The target is CutA, a divalent-cation tolerance protein from Acidobacteriota.

Target sequence: MTDKIVVLVTTSSLRESKKIAKHLVEARLAACVNITQPIQSIYRWQGKVEEQRESLLLIKSTRGLFDAIKAAVSKLHSYATPEIICLPIVDGSAEYLQWVGDSVNQSGEAEAAGG

Starting nanobody, numbered sequentially along the chain: DVQLVESGGGLVQAGGSLRVSCAASGRISDSGIIGWFRQAPGKEREFVAAIYWSGGSTYYADSVKGRFTISRDSAKNTVYLQMNSLKPEDTAVYYCAASQTRKRVKFDNPDAYDYWGQGTQVTVSS

The two are predicted to dock like this:
């Protein structure tokens, strides 16, 4: 049983994705963010089926940080209702999952660590 | 493929009025948004007002509500910002911007806008 998660976020551009990804890693809200090649999104908008090229982020973090990730992404995102969904990591290599935990929860748990 | 040109800036005394215009060349989509932003020296660009191209819904920053009015003339492909009861703190370069994204965007977030004009200076003297 692991508390590790992947958060999926779509954005309108690579530039926006990089801005969000950098913030999340710098703030230790994510251990790693992958940004995919452009995706094609098909969805209903204002009563019509629309298509748009988008960028997809794969955000690796812990379940305990999801609310903070959601708040940070919502604040930075240019969409009014951004796609921010959380998927549990059901299993993974122990060393990698440990690294994810070590990379993000230093500030969330260790207020005594200073700085 | 949309170009925006602002005009109508100038010097005006506090309490006065001024209208700035944003002429668009090219098609603005039905879901498009035209917004006005402003930037004073040493400050970040801030949202002023926005209008949805279809339907004409309007939005305003709190600092300008009741004093500024955004409108559009679709025949001229132009958006106007009527600025009344001007204050010295309204002094800034005013930028017109357009969003063509086919999703609901934060009209007050500059990152939502794909096209920007060069700006027009508005100076309000006390």
């Amino acid at each position: 049983m692991t508390d590790k998660i992947v958060v999926l976020v779509t954005t309108s551009s690579l530039r926006e994705s990089k801005k969000i990804a950098k913030h999340l890693v710098e703030a230790r809200l994510a251990a790693c963010v992958n940004i995919t090649q452009p995706i094609q999104s098909i969805y209903r908008w204002q009563g019509k089926v629309e298509e748009q090229r988008e960028s997809l982020l794969l955000i690796k973090s812990t379940r305990g940080l999801f609310d903070a990730i959601k708040a940070a992404v919502s604040k930075l995102h240019s969409y009014a209702t951004p796609e921010i969904i959380c998927l549990p990591i059901v299993d993974g290599s122990a060393e990698y999952l440990q690294w994810v935990g070590d990379s993000v929860n230093q500030s969330g748990e260790a207020e005594a660590a200073g700085g | 493929d949309v170009q925006l040109v602002e005009s109508g800036g100038g010097l005006v005394q506090a309490g006065g009025s001024l209208r700035v215009s944003c002429a668009a060349s090219g098609r603005i989509s039905d879901s498009g948004i035209i917004g006005w932003f402003r930037q004073a020296p040493g400050k970040e660009r801030e949202f002023v007002a926005a209008i949805y191209w279809s339907g004409g819904s309007t939005y305003y920053a709190d600092s300008v509500k009741g004093r500024f009015t955004i409108s559009r003339d679709s025949a001229k492909n132009t958006v106007y910002l009527q600025m009344n009861s001007l204050k010295p703190e309204d002094t800034a370069v005013y930028y017109c911007a357009a969003s063509q994204t086919r999703k609901r965007v934060k009209f007050d977030n500059p990152d939502a806008y794909d096209y920007w004009g060069q700006g027009t200076q508005v100076t309000v003297s006390s």

All structures and binding outcomes here come from computation, and none has been measured.

Problem: How does the starting nanobody fare with D111→Y and A112→Y, both in its CDR3 loop?

Solution: Predicted binding is reduced. Binder D111 forms a salt bridge with target K19, while A112 only grazes target S78. Tyrosines remove the charge pair and add bulk, but the variant cannot be placed reliably, so its contacts are unknown. The start remains the incumbent, the best design so far.

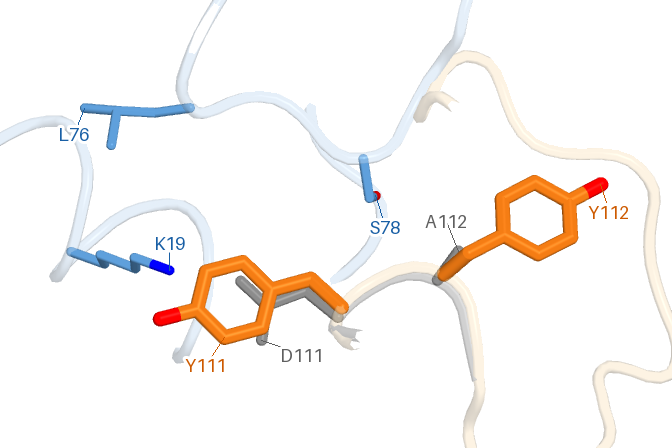
D111→Y and A112→Y are laid onto the earlier pose near K19, L76 and S78, with old side chains gray, new ones orange and target residues blue. Here and below, any dashes link polar atoms that lie close in one sampled model; a bond that most other predictions lack is treated as absent in the text.

Problem: What follows from K103→Y and A112→N in CDR3?

Solution: The pair is computed to be unfavorable. Binder K103 lies against target Y43 and Y79 and pairs with E54 on a strand. Tyrosine cannot supply that positive charge, a plausible cost, although no dependable pose separates its effect from that of N112.

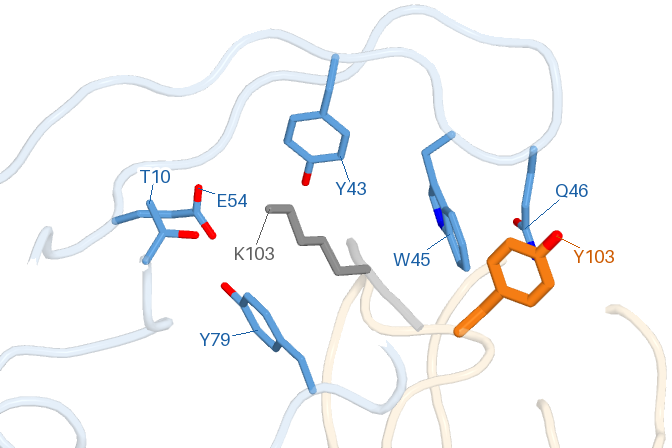
K103→Y is overlaid on the earlier pose beside target Y43, E54 and Y79.

Problem: Suppose the incumbent takes T101→I and N109→P. What happens?

Solution: Predicted binding is greatly reduced. Binder T101 rests on target Q52 and Y79, and N109 on S78. Both replacements lose polar groups, and proline also restricts the backbone, which may distort CDR3. The variant's position is too uncertain to test that idea.

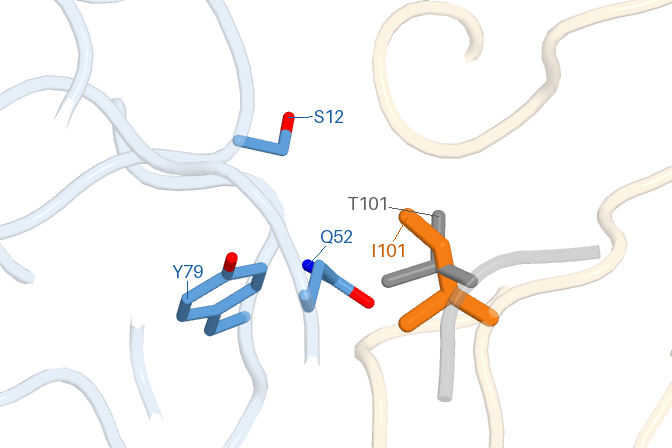
T101→I is superimposed on the earlier pose near target S12, Q52 and Y79.

Problem: How do D111→N and A112→V compare with the incumbent?

Solution: They are computed to be unfavorable. Asparagine keeps the shape of aspartate but lacks the charge that pairs with target K19, while valine adds a branch beside target S78. Either could matter, and no trustworthy pose emerges.

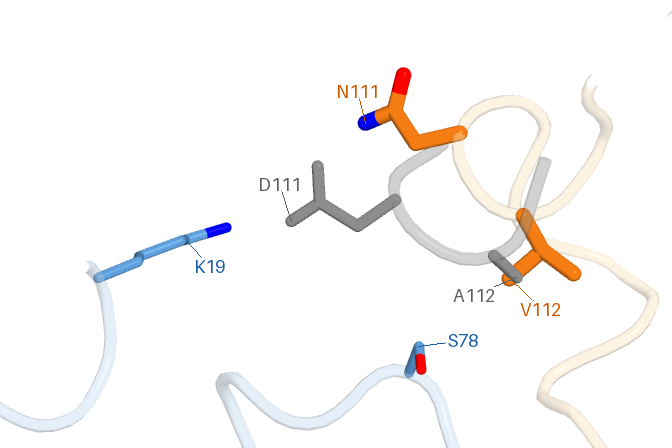
D111→N and A112→V are shown with target K19 and S78.

Problem: What is the effect of V105→F with K106→Y?

Solution: Predicted binding is sharply reduced. Binder V105 only brushes target S78, Y79 and A80. K106 packs along that loop, hydrogen bonds to the backbone of target S74 and H77, and makes a backbone-to-backbone bond with S78. A rigid ring probably cannot replace lysine's flexible reach, though the new arrangement is unresolved.

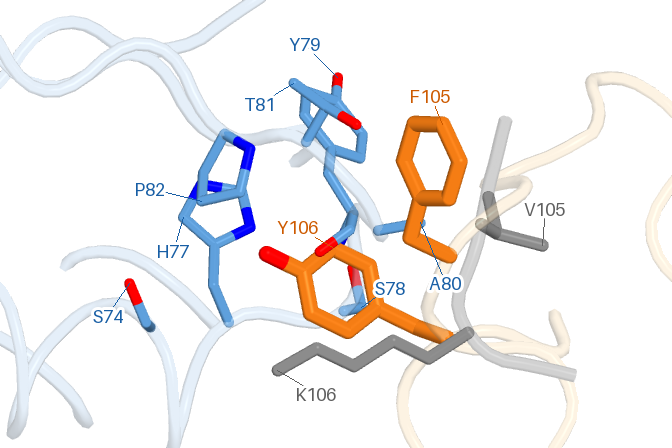
V105→F and K106→Y are laid onto the earlier pose near target S74 and H77 through A80.

Problem: What if K106→Y accompanies R104→M instead?

Solution: This is computed to be strongly unfavorable, and it yields no reliable complex. Binder R104 lies on target W45 and A80, bonding to A80 through the backbone, which methionine could in principle also do. Two large losses sharing Y106 cast suspicion on the removal of K106, without isolating it.

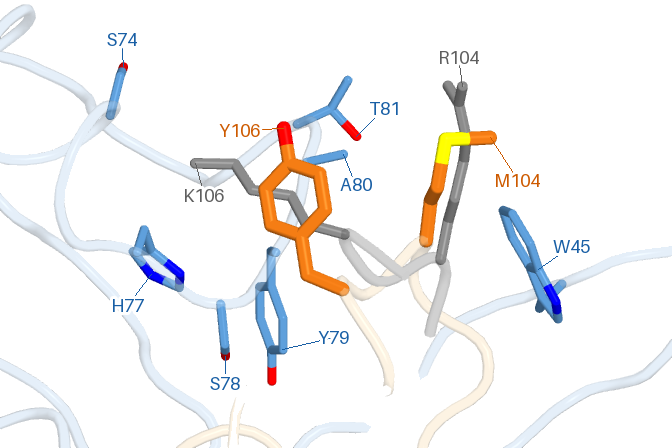
R104→M and K106→Y appear with target W45, S74, H77, S78 and A80.

Problem: How does a variant with K103→W and N109→H perform?

Solution: Its predicted binding is reduced, and its placement is uncertain. Tryptophan might seem suited to target Y43 and Y79, but like tyrosine it gives up the salt bridge to E54. The histidine, replacing a residue that rests on target S78, may contribute too.

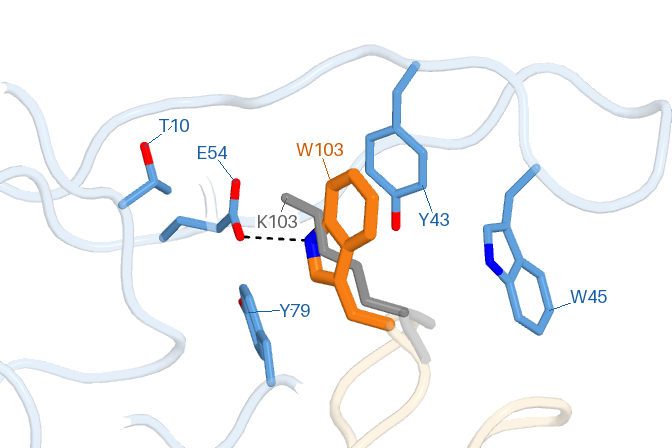
K103→W is shown among target Y43, W45, E54 and Y79.

Problem: What do R102→L and N109→Q do to the incumbent?

Solution: Predicted binding is reduced. Binder R102 bonds through its backbone to target Y43 and Q52, while its side chain pairs with E50 and bonds to the backbone of E51. Leucine can make neither side-chain interaction with these strand residues. Without a credible pose, the role of the longer amide at 109 stays unclear.

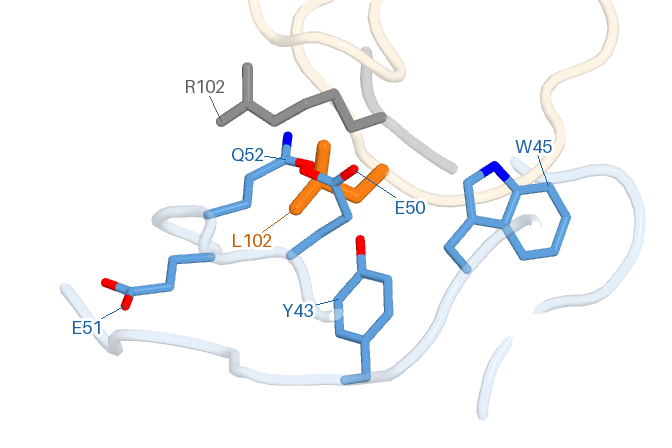
R102→L is drawn with target Y43, W45, E50, E51 and Q52.

Problem: What results when N109→Q is paired with V105→L?

Solution: The combination is computed to be unfavorable. Each mutation adds just one carbon beside target S78, yet the variant finds no convincing position. Space there may be limited, but the light original contacts do not explain the loss.

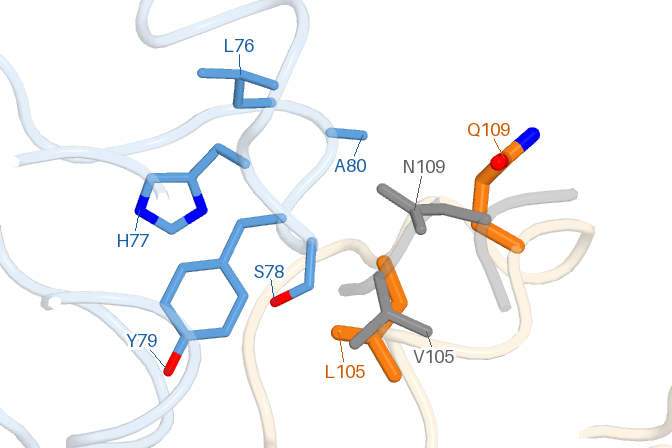
V105→L and N109→Q are shown along target L76 through A80.

Problem: How does the incumbent respond to V105→R and D111→Y?

Solution: Predicted binding is reduced. A long, charged residue replaces valine beside the target's S78–A80 loop, and the salt bridge to target K19 is given up. The binding geometry is undetermined, so neither mutation can be singled out.

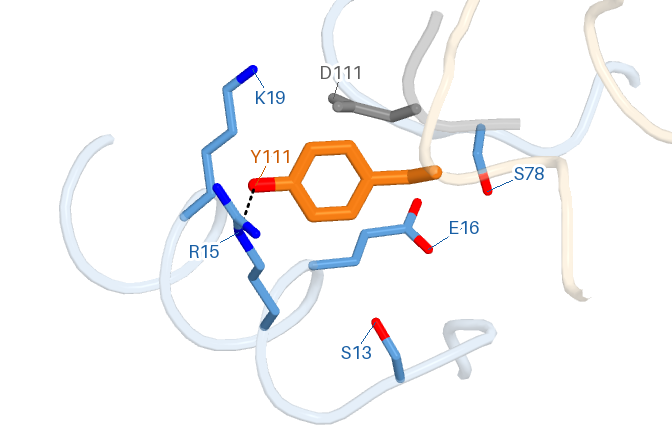
D111→Y is drawn near target R15, E16, K19 and S78.

Problem: What is the outcome of K103→R with D111→F?

Solution: Predicted binding is improved, and this variant becomes the incumbent. Binder R103 keeps lysine's contacts with target Y43, Y79 and E54. F111 trades the salt bridge for packing against R15, E16 and K19 on a target helix, whose side chains have carbon stretches that can support a ring. That new packing is the likelier cause, though it is not isolated. The earlier tyrosine variants may have suffered from the hydroxyl or from their accompanying mutations.

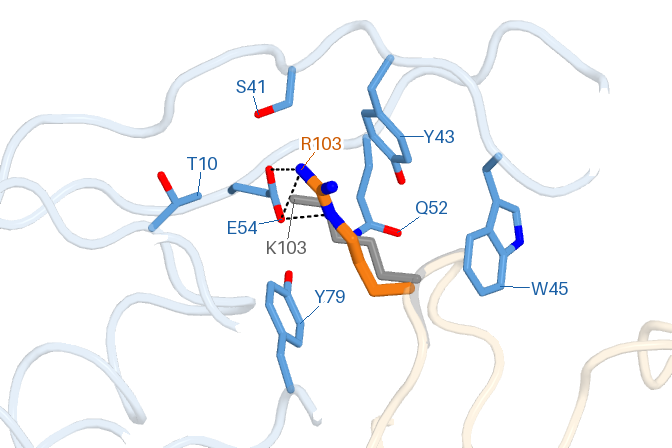
K103→R is shown with target Y43, E54 and Y79.

Problem: Starting from this incumbent, what do R102→K and F111→N bring?

Solution: They are computed to be unfavorable. Binder K102 retains the salt bridge to target E50 and adds a backbone bond to W45, but loses arginine's packing on W45 and its bond to the E51 backbone. N111 only skims the helix that phenylalanine lay against. Both losses could contribute.

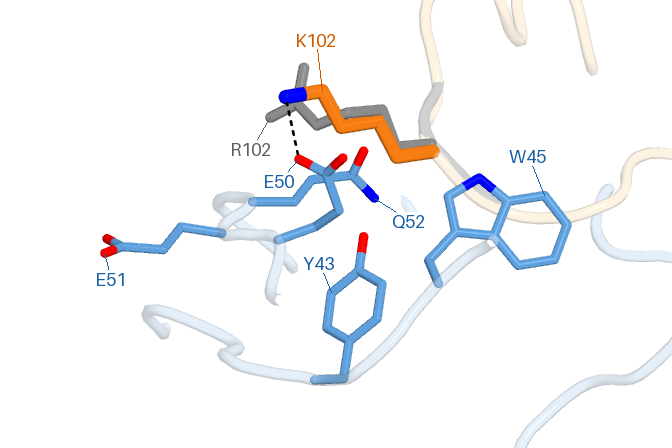
R102→K appears beside target Y43, W45, E50, E51 and Q52.

Problem: What happens with T101→Q and the reversion R103→K?

Solution: The pair is computed to be favorable and gives a new incumbent, which retains F111. Binder K103 makes the same contacts as arginine. Q101 touches target Q52 and Y79 lightly, as threonine does in the previous incumbent, and also grazes S12 and W45. Elsewhere, the backbone of binder F111 gains a hydrogen bond to target S12, suggesting that the loop settles a little differently.

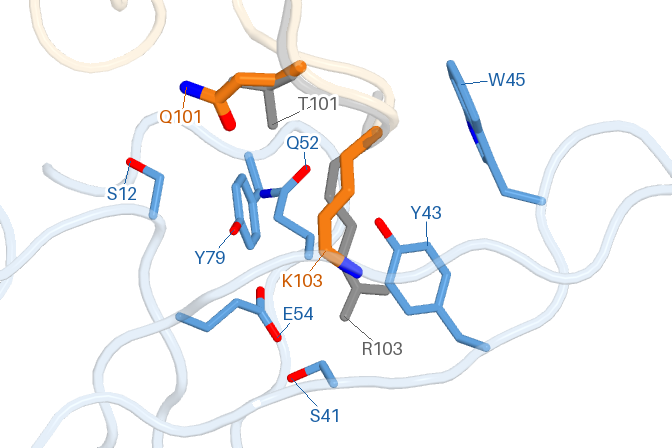
T101→Q and R103→K are drawn with target S12, Y43, Q52, E54 and Y79.

Problem: How do R104→A and F111→M affect the incumbent?

Solution: Predicted binding is essentially unchanged, and the incumbent stays. Binder A104 loses packing on target A80 but keeps the backbone bond to it. M111 covers target R15, E16 and K19, though without the bond to S12. Unless opposing effects cancel, arginine is dispensable at 104, and a flexible nonpolar chain can stand in for the ring at 111.

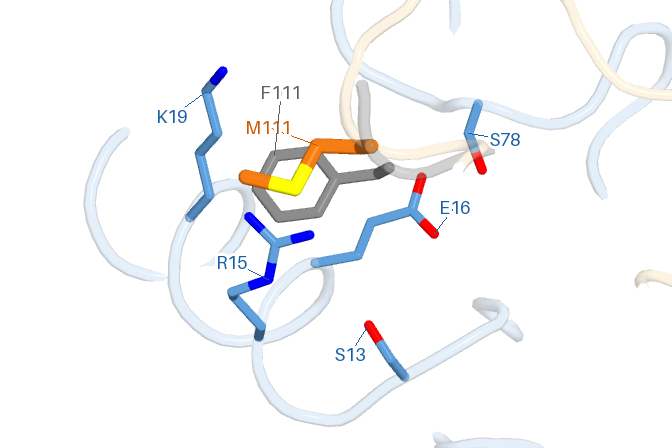
F111→M is shown against target R15, E16 and K19.

Problem: What follows from V105→Y with the reversion F111→D?

Solution: Predicted binding is heavily reduced, and no reliable pose remains. Aspartate gives up the nonpolar surface that covers the target helix, while tyrosine may crowd the target's S78–A80 loop. Every enlargement of binder V105 so far belongs to a losing variant, though always alongside another mutation.

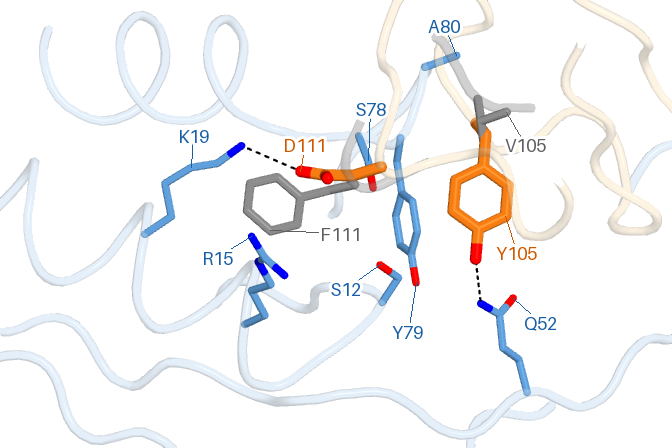
V105→Y and F111→D appear with target R15, K19, S78, Y79 and A80.

Problem: How does the incumbent fare with Q101→L and R104→D?

Solution: Predicted binding is improved, and both mutations enter the incumbent. Binder L101 packs against target S12 and Q52, where glutamine only brushes the surface. D104 keeps the backbone bond to target A80 and both packs on and hydrogen bonds to W45, plausibly accepting a bond from the indole NH. Binder S31, in CDR1, also comes to rest on W45. The closer fit may explain the gain, with neither mutation tested alone.

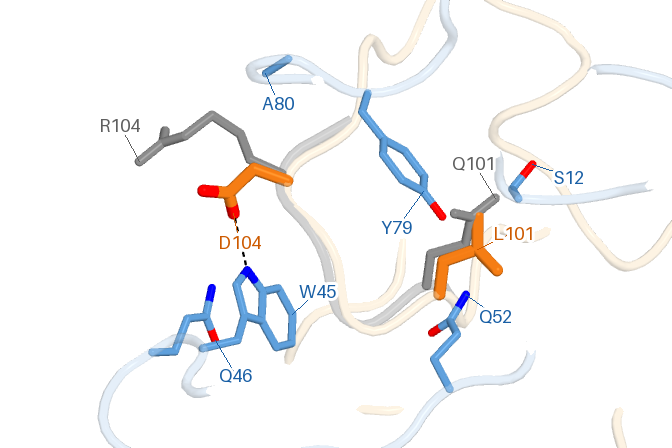
Q101→L and R104→D are shown with target S12, W45, Q52 and A80.

Problem: What is the effect of R102→N and N109→K?

Solution: It is computed to be strongly unfavorable. Binder N102 keeps the hydrogen bonds to target Y43, E51 and Q52 but loses the packing and salt bridge with E50. In the incumbent, N109 bonds to the backbone of target L76 and H77 and rests on S78, whereas K109 holds no lasting contact. Although binder F111 gains packing on S78, L101 loses it on Q52, and K106 on H77 and S78. The loop appears to loosen at several points.

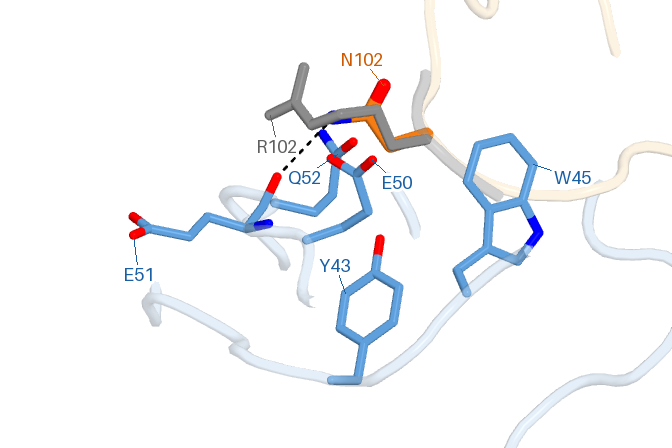
R102→N is drawn beside target Y43, W45, E50, E51 and Q52.

Problem: What do Q100→A and K103→R do?

Solution: Predicted binding is reduced, so the incumbent stands. Neither residue at binder position 100 touches the target consistently, and R103 preserves the contacts with target Y43, Y79 and E54. Binder L101 does lose its packing on target Q52. A shift in loop shape is possible, but the contacts at the mutated sites do not explain the result.

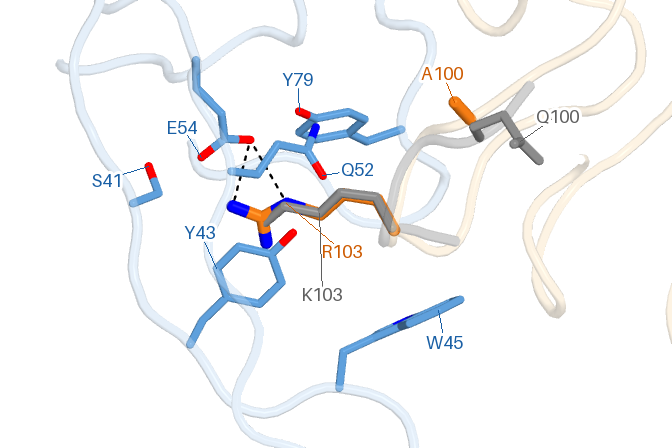
K103→R is shown among target Y43, Q52, E54 and Y79.

The best design overall carries T101→L, R104→D and D111→F. Its predicted binding is greatly improved over the start, and its modelled interface is moderately confident.

Final sequence: DVQLVESGGGLVQAGGSLRVSCAASGRISDSGIIGWFRQAPGKEREFVAAIYWSGGSTYYADSVKGRFTISRDSAKNTVYLQMNSLKPEDTAVYYCAASQLRKDVKFDNPFAYDYWGQGTQVTVSS

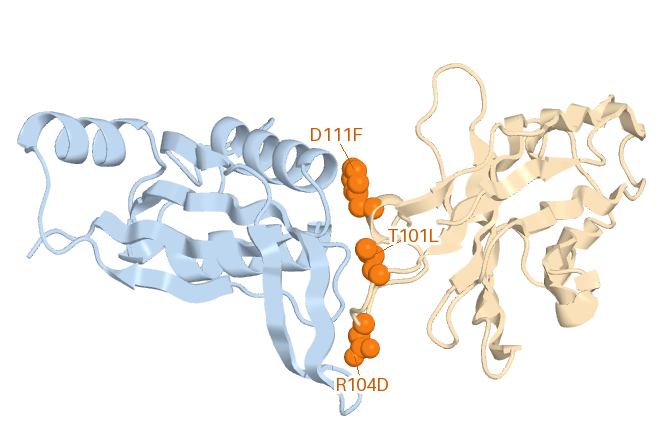
The final complex shows the target in pale blue, the binder in pale orange and the side chains that differ from the start as orange spheres.

Against CutA, the predictions favor an interface carried by CDR3, with a small contribution from binder S31. At the target's strands, they favor arginine at binder position 102 to reach E50 and E51, and a positive residue at 103 to lie on Y43 and Y79 and pair with E54. Lysine has the better support at 103. Leucine at 101 fits against target S12 and Q52, while aspartate at 104 engages W45 and preserves the backbone bond to A80.

Along the target's S74–Y79 stretch, they favor keeping binder K106 and N109, whose polar tips bond to the target backbone. At 111 they favor phenylalanine, or possibly methionine, lying across target R15, E16 and K19.

Changes to avoid are aromatics at 103 or 106, replacement of R102 or N109, larger residues at 105 or 112, and a short polar residue in place of F111. Because every variant carries two mutations, these preferences are inferences from paired changes.